# Fitting a minibinder to ATP synthase subunit delta

The binder covers a helical surface of ATP synthase subunit delta from Bacillota. Leucines, alanines and a tyrosine give this surface its nonpolar patches, with arginine, lysine and aspartate side chains alongside.

Target sequence: MAARELLSARYAQALFALSRDQRLVDKVQADLDEFANLLETTELPKLFLHPNVQRDVKKALVDKVGVGFSALTLDFFKLLIDKRREAAAKGIIRLYKGLASAERGEVYASVVSARKLASKEATELSARLGGGNKKVLIDERVETSLLGGMIVRVGNKIYDGSVAGRLSRLKHHLTQAQVRITEVKDIAP

Starting minibinder, 66 residues: MSEEEFDEEEEKELEKEFEEYEKAFAKYGDELKKLLKELRKKFKTMSLEDKFVVVVALYIFLRRLQ

Here is the predicted structure of the unmutated complex.
């Protein structure tokens, strides 16, 4: 697991544990959904993620955009600001939603696909991810740069079945084969 | 960085942070000071994941006192 992914998982687990202890799991999830939406649709990231904006300014921004958020949610974002880990916010939100879904006996999957999934494809994906027994929540986004296929993320696991991913892996293998042939006499690249 | 090297550095940072919080809580009275001393004993043997939860909780609790 990459170091950045481990860090995001630990923050998400800590937030979830505290949310569960205070019986705020659903409220914090709603707060996080709203914050994630603001990150995608407004100029919030220009200030929240800017390395030169002072911490006090970022905290005031969180208070302003987070009117109605639980104190736990607000304090958590202020923690990220104090730790200079604002860039992890999206990953943490995704992982928190996975933890909340798992507690409800559900599977949360983030799907990025080259084209919108047909209902039959979504049904087949849900059946595979849930093993036929669990409700599956799919958060779909279309990204045409994939050229085809999909990338499915469940928690920290990524299933890259995109055409772009397959071509990148093939290109990498071909480049490695040529480098090995060229370096028959040399042990260092 | 390997996961093991990352975890060792993170654990050292969490222990340093706990010490900083222990000092900060001491300003708010002897009862909290005693609680943090007792918690420190358990903290040293906690898993990395549990230490992380504790440090996050302490940050949040300290903000409520301020």
């Amino acid at each position: 697991m990459a170091a950045r992914e481990l860090l995001s998982a630990r923050y998400a687990q800590a937030l979830f544990a505290l949310s569960r202890d205070q019986r705020l799991v659903d409220k914090v999830q709603a707060d996080l959904d709203e914050f994630a939406n603001l990150l995608e649709t407004t100029e919030l990231p220009k200030l929240f993620l800017h390395p030169n904006v002072q911490r006090d300014v970022k905290k005031a921004l969180v208070d302003k955009v987070g009117v109605g958020f639980s104190a736990l949610t607000l304090d958590f974002f202020k923690l990220l600001i104090d730790k200079r880990r604002e860039a992890a916010a999206k990953g943490i939100i995704r992982l928190y939603k996975g933890l909340a879904s798992a507690e409800r006996g559900e599977v949360y999957a983030s799907v990025v696909s080259a084209r919108k999934l047909a209902s039959k494809e979504a049904t087949e994906l849900s059946a595979r991810l849930g093993g036929g027994n669990k409700k599956v929540l799919i958060d779909e986004r279309v990204e045409t740069s994939l050229l085809g296929g999909m990338i499915v993320r469940v928690g920290n696991k990524i299933y890259d079945g995109s055409v772009a991913g397959r071509l990148s892996r093939l290109k990498h293998h071909l480049t490695q084969a040529q480098v090995r042939i060229t370096e028959v006499k040399d042990i260092a690249p | 960085m390997s996961e093991e090297e990352f975890d060792e550095e993170e654990e050292k940072e969490l222990e340093k942070e706990f010490e900083e919080y222990e000092k900060a809580f001491a300003k708010y009275g002897d009862e909290l000071k005693k609680l943090l001393k007792e918690l420190r004993k358990k903290f040293k043997t906690m898993s990395l994941e549990d230490k992380f939860v504790v440090v996050v909780a302490l940050y949040i609790f300290l903000r409520r006192l301020q």

The binder's first helix lies near the target's N-terminus and reaches target Lys83 and Arg85. Its third helix crosses target Arg10, Ala14 and Leu18 toward Asp75, Lys78, Leu79 and Asp82.

All structures and binding outcomes here are computed, not measured. Each mutant is made from, and compared with, the template, meaning the best design so far.

## The first and third helices

Problem: What do E3F and A57I do to the starting design?

Solution: They cause a large predicted loss. Binder Glu3 touches target Leu6 and hydrogen-bonds to the Met1 backbone, whereas Phe3, whose side chain cannot make that bond, rests against target Ala2. Binder Ile57 meets target Leu18, as alanine does. The missing bond or the added bulk could be responsible.

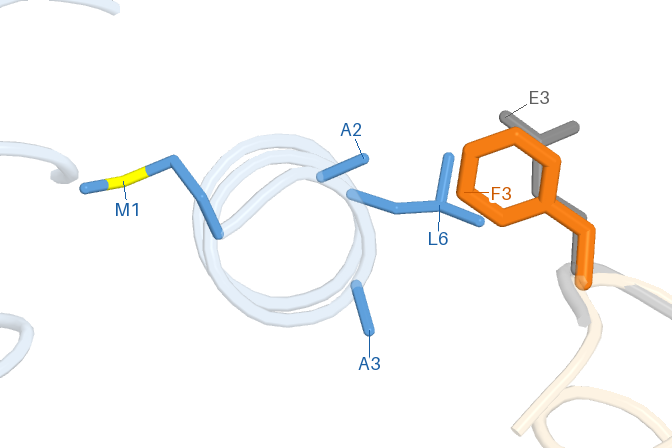
E3F, with the old side chain gray, the new one orange, and target Met1, Ala2, Ala3 and Leu6 blue. Here and below, any dashes link polar atoms that lie close in one sampled model; the text counts only contacts that most of the models share.

Problem: How does the mutant with F52Y and Y59H fare?

Solution: The modelled interface deteriorates. Binder Tyr52 keeps phenylalanine's contacts with target Leu7, Arg10 and Tyr11. Binder His59 still hydrogen-bonds to target Asp82, but loses tyrosine's packing against Lys78 and its bonds to the Lys78 and Leu79 backbone. Histidine's shorter reach is a plausible cause, though F52Y may contribute.

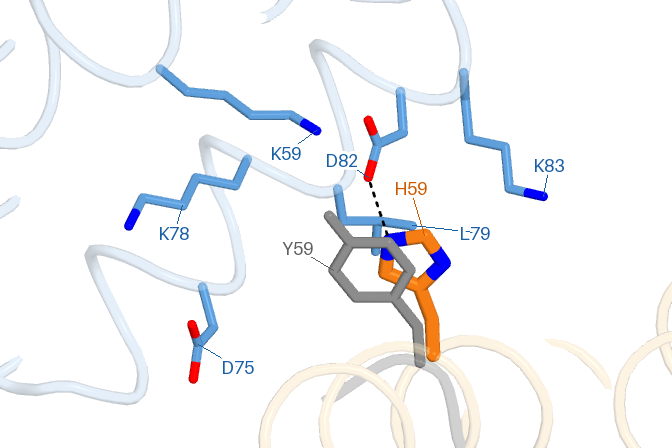
Y59H near target Lys78, Leu79 and Asp82.

Problem: What follows from introducing two aspartates, L48D and R63D?

Solution: The pair is predicted to be very harmful, and the binder cannot be reliably placed. In the template, binder Leu48 lies against target Arg10, and binder Arg63 forms a salt bridge with target Asp75. Reversing the charge at 63 may turn attraction into repulsion.

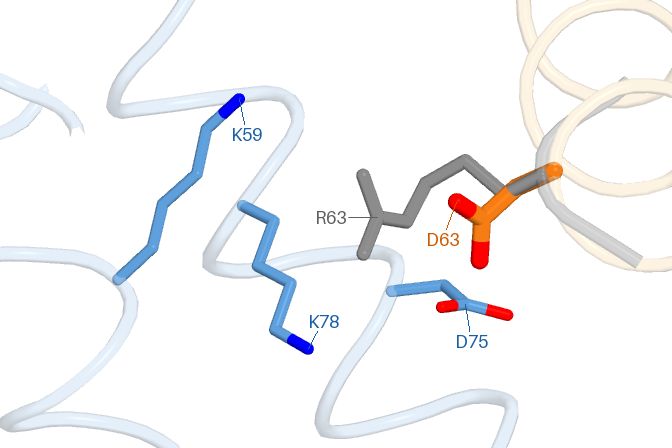
R63D with target Lys59, Asp75 and Lys78.

## Along the third helix

Problem: What is the effect of V55I with F61K?

Solution: The modelled interface improves, and this mutant becomes the template. Neither position touches the target consistently, before or after. Some contacts elsewhere disappear, including the salt bridge from binder Glu10 to target Arg85, so contacts do not explain the gain. Lysine may suit an exposed position better than phenylalanine.

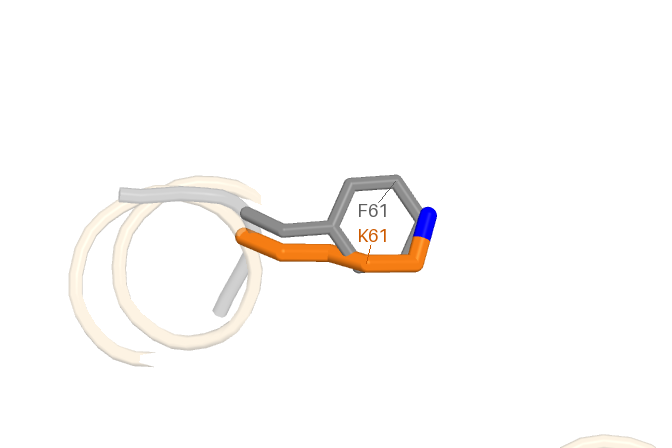
F61K, with no target residue close enough to draw.

Problem: What happens when two rings become leucines, in F52L and Y59L?

Solution: A large predicted loss follows, with no dependable binding arrangement. The template's Phe52 contacts target Leu7, Arg10 and Tyr11, while its Tyr59 hydrogen-bonds to target Lys78, Leu79 and Asp82. Leucine has neither a flat face nor a hydroxyl, suggesting that hydrophobicity alone is insufficient at one or both sites.

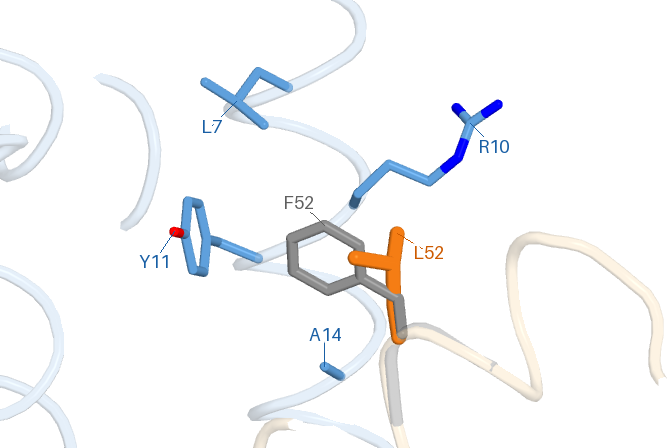
F52L laid onto the earlier design's pose, with target Leu7, Arg10, Tyr11 and Ala14.

Problem: How does the template respond to E49I and R64E?

Solution: These mutations are predicted to be deleterious. Binder Glu49 only grazes target Gln13, while Ile49 settles against both Gln13 and Arg10. However, binder Glu64 loses arginine's salt bridge to target Asp75, which may outweigh the added packing.

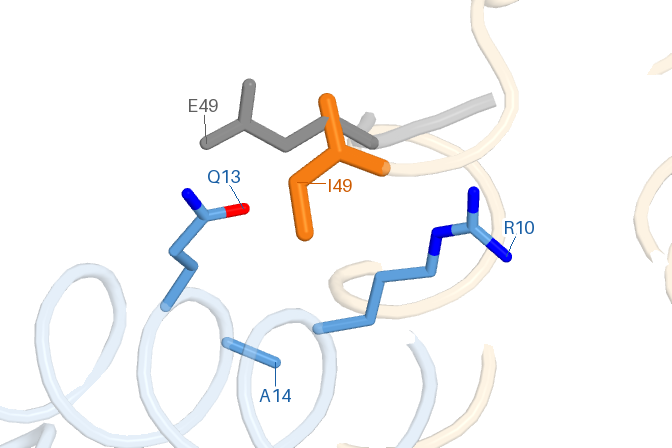
E49I beside target Arg10, Gln13 and Ala14.

Problem: What comes of L48V with R64P?

Solution: The result is a predicted loss. Binder Val48 scarcely reaches target Arg10, which leucine rests against, and binder Pro64 gives up the salt bridge to target Asp75. Proline may also distort this part of the helix, consistent with binder Tyr59 losing its bond to the target's Leu79 backbone.

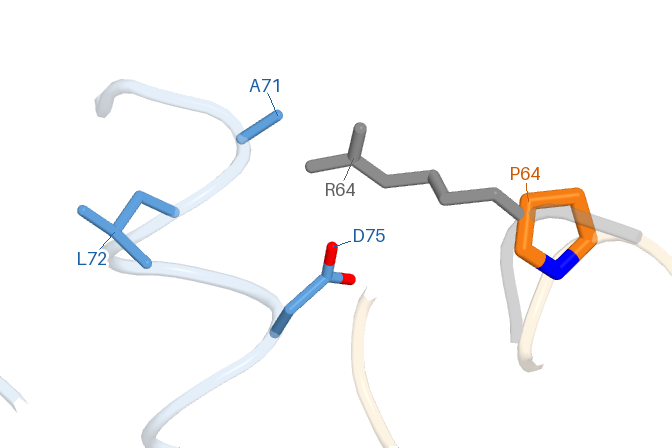
R64P near target Ala71, Leu72 and Asp75.

Problem: Where do Y59N and I60L lead?

Solution: The modelled interface deteriorates sharply. Binder Leu60 keeps isoleucine's contact with target Asp75 and adds Leu79. Binder Asn59, however, touches only target Leu79 and makes none of tyrosine's hydrogen bonds. Although polar, asparagine is probably too short to reach the same partners.

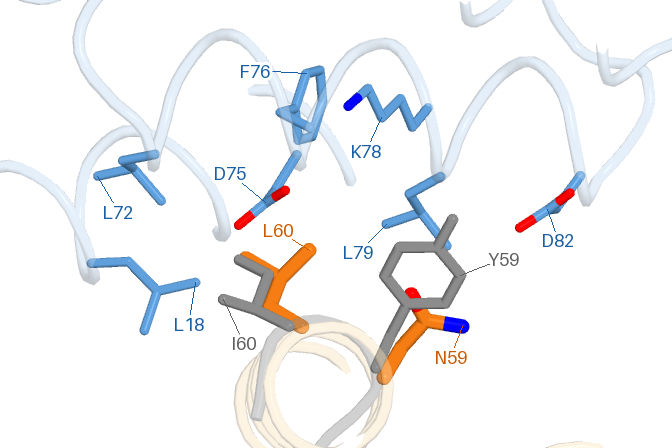
Y59N and I60L with target Asp75, Lys78, Leu79 and Asp82.

## Across the target's N-terminal helix and its neighbours

Problem: What do E17W and V56L change?

Solution: They are predicted to be strongly deleterious. Binder Trp17 touches target Lys83 but cannot retain glutamate's salt bridge. Binder Leu56 adds target Leu15 and Phe76 to valine's contacts with Ala14, Leu18 and Leu79. More contact need not mean a better fit: leucine may crowd the site, or the lost charge pair may dominate.

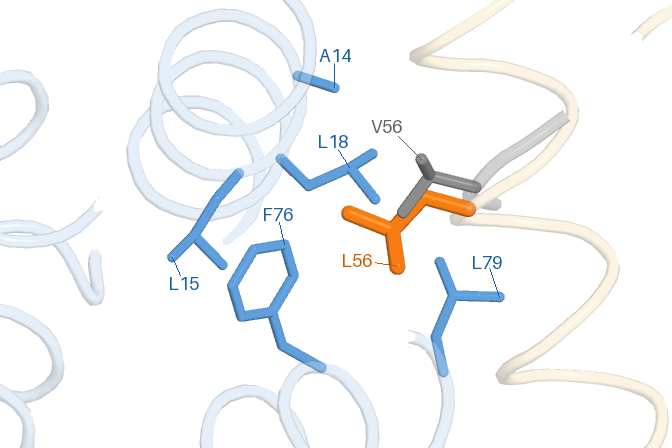
V56L among target Ala14, Leu15, Leu18, Phe76 and Leu79.

Problem: How does the combination of D7Q and L48P fare?

Solution: It is predicted to be beneficial, and both mutations join the template. Binder Asp7 forms a salt bridge with target Arg10 and binder Leu48 leans on it, whereas both replacements merely brush it. Binder Glu10 now lies against that arginine and pairs with its charge, while binder Glu3 and Phe6 regain contact with target Leu6 and Leu7, respectively. This rearrangement may explain the gain, though neither mutation can be credited alone. Proline is generally easier to accommodate near a helix's start, as here.

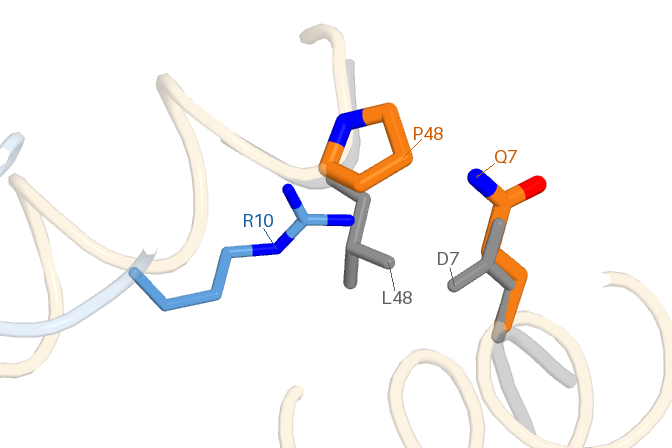
D7Q and L48P around target Arg10.

Problem: What results from E10S together with F52L?

Solution: The pair is predicted to be harmful. Binder Ser10 offers target Arg10 a hydrogen bond in place of packing and a salt bridge. Binder Leu52 retains target Arg10, Tyr11 and Ala14 but misses Leu7. Both smaller side chains appear to cover this patch less fully.

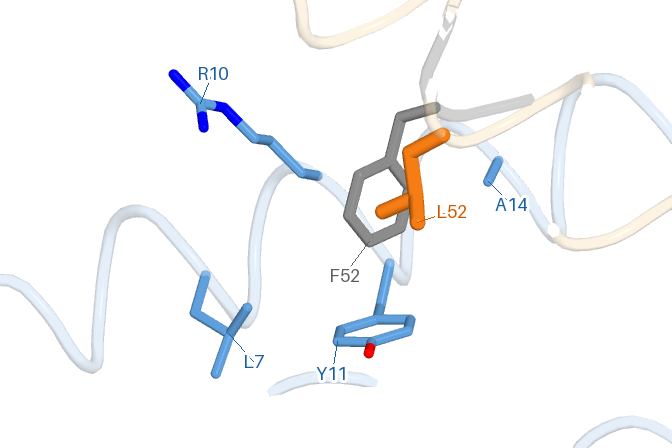
F52L facing target Leu7, Arg10, Tyr11 and Ala14.

Problem: What happens with E10L and E17K?

Solution: This mutant shows a predicted loss. Binder Leu10 still touches target Arg10, without the salt bridge, and binder Lys17 replaces the bridge to target Lys83 with a nearby positive charge. These basic target residues seem to prefer acidic partners.

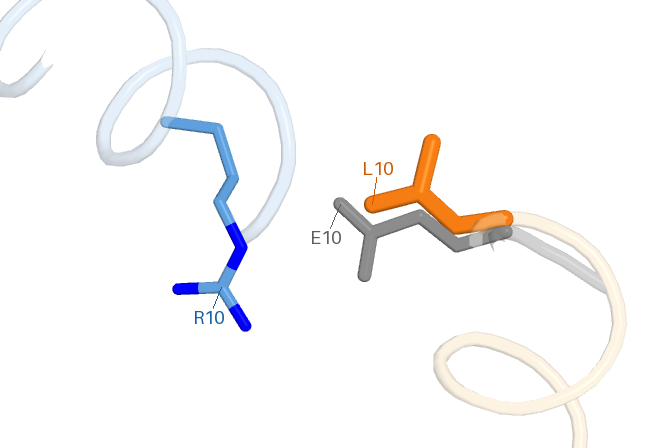
E10L beside target Arg10.

Problem: How do E3D and E10R affect the template?

Solution: The modelled interface deteriorates greatly. Binder Asp3, shorter than glutamate, loses contact with target Leu6. The binder's new Arg10 sits near the target's Arg10, probably exchanging attraction for repulsion. Binder Glu49 also loses its own salt bridge to that target arginine.

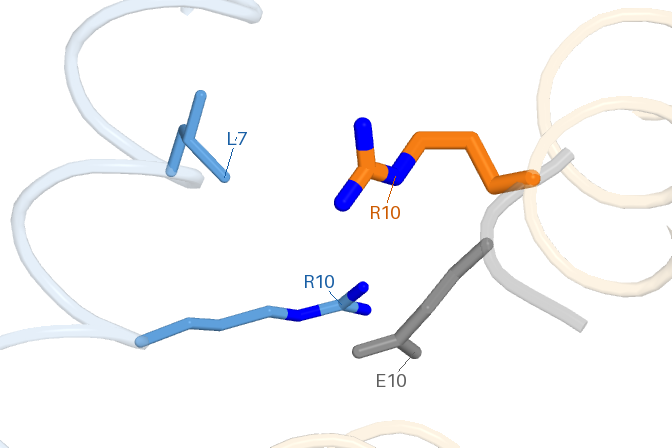
E10R near target Leu7 and Arg10.

## From the N-terminal patch to target Asp75 and Asp82

Problem: What is the outcome of F6L with Y59R?

Solution: The predicted loss is large, and the binder's placement becomes uncertain. The template's Phe6 covers target Ala3, Leu6 and Leu7, and leucine offers less surface. Binder Arg59 could in principle pair with target Asp82, but may not reproduce tyrosine's ring packing and backbone bonds.

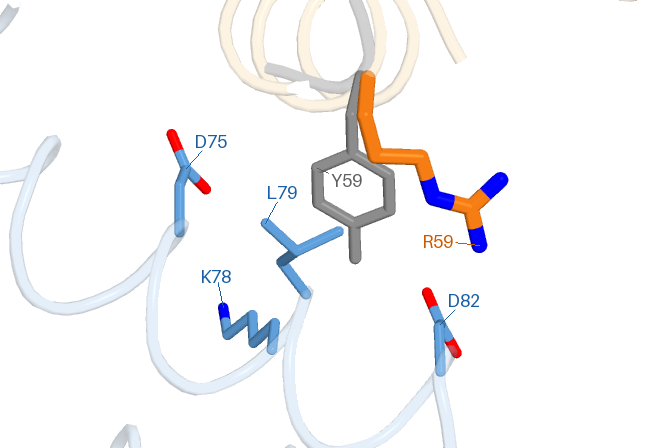
Y59R laid onto the earlier design's pose, with target Asp75, Lys78, Leu79 and Asp82.

Problem: What do Y59M and R63V do together?

Solution: They are predicted to be highly deleterious. Binder Met59 touches target Leu79 and Lys83 without tyrosine's hydrogen bonds. Binder Val63 loses arginine's salt bridge to target Asp75 and its contact with Lys78. Nonpolar replacements seem poorly matched to this charged patch.

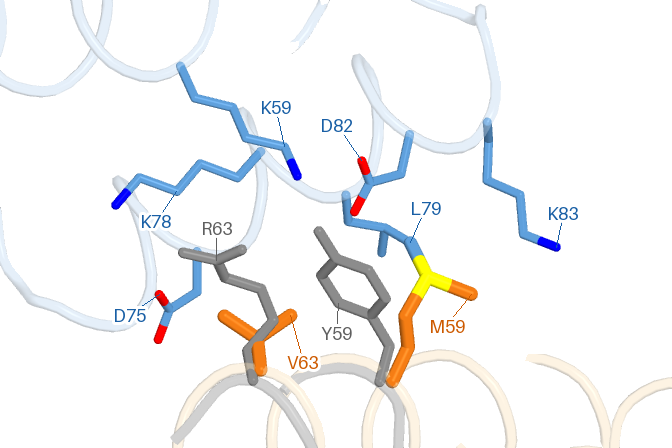
Y59M and R63V with target Asp75, Lys78, Leu79, Asp82 and Lys83.

Problem: How does Y59R fare when paired with E10W?

Solution: A large predicted loss results, again without a trustworthy complex. The mutations remove an acidic partner of target Arg10 and the tyrosine that bonds to target Lys78, Leu79 and Asp82. Both Y59R mutants behave alike, which casts suspicion on that mutation without isolating it.

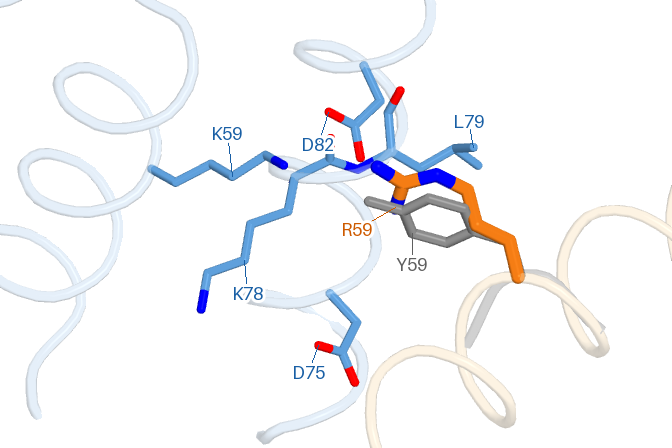
Y59R overlaid on the earlier design's pose, near target Lys59, Asp75, Lys78, Leu79 and Asp82.

Problem: What follows from F52L with R63G?

Solution: The modelled interface deteriorates severely. Binder Leu52 again misses target Leu7, and binder Gly63 has no side chain to engage target Asp75 or Lys78. Glycine's flexibility may also loosen the helix.

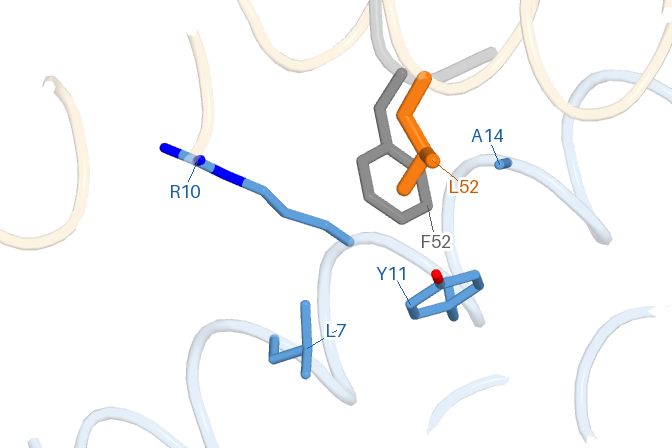
F52L with target Leu7, Arg10, Tyr11 and Ala14.

Problem: What is the effect of F6L and R63W?

Solution: The combination is predicted to be very harmful. Binder Leu6 keeps target Ala3 but loses the target's Leu6 and Leu7. Binder Trp63 lies against target Lys59 and Lys78 and hydrogen-bonds to Asp75, but cannot form arginine's salt bridge. Reduced coverage and lost charge may both contribute.

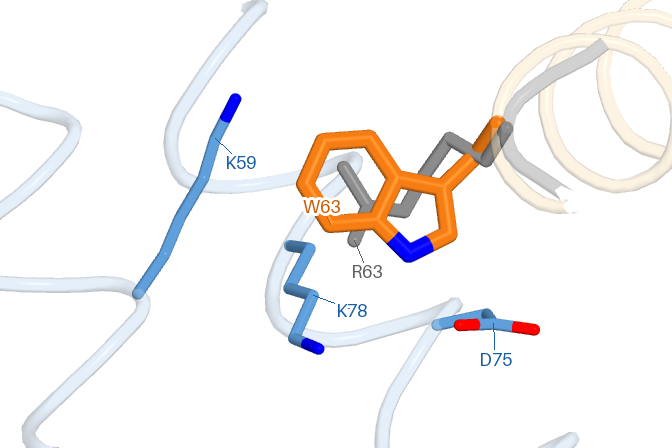
R63W among target Lys59, Asp75 and Lys78.

## The whole interface

The best design carries D7Q, L48P, V55I and F61K. It shows a large predicted gain over the start, and its interface is modelled with confidence.

Final sequence: MSEEEFQEEEEKELEKEFEEYEKAFAKYGDELKKLLKELRKKFKTMSPEDKFVVIVALYIKLRRLQ

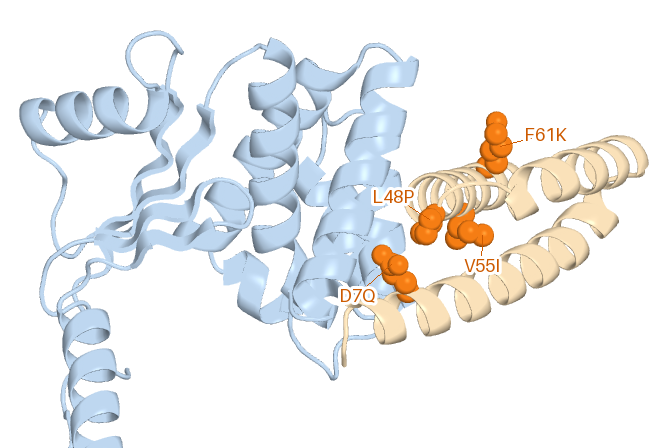
The final complex, with the target pale blue, the binder pale orange and side chains that differ from the start as orange spheres.

Because the mutations come in pairs, preferences at single positions are inferences. The predictions favor aromatic side chains at three binder positions: Phe6 over target Ala3, Leu6 and Leu7; Phe52 against target Leu7, Arg10, Tyr11 and Ala14; and Tyr59 hydrogen-bonding to target Asp82 and the Lys78 and Leu79 backbone. Compact binder Val53 and Val56 cover the nonpolar patch around target Ala14 and Leu18.

They also favor complementary charges: binder Glu10 and Glu49 for target Arg10, binder Glu17 for target Lys83, and binder Arg63 and Arg64 for target Asp75. The predicted gains come from binder positions 7, 48, 55 and 61, which end up making little or no target contact. The predictions argue against shrinking the three aromatic residues, removing these charge pairs, facing those target residues with like charges, or putting glycine or proline late in the third helix.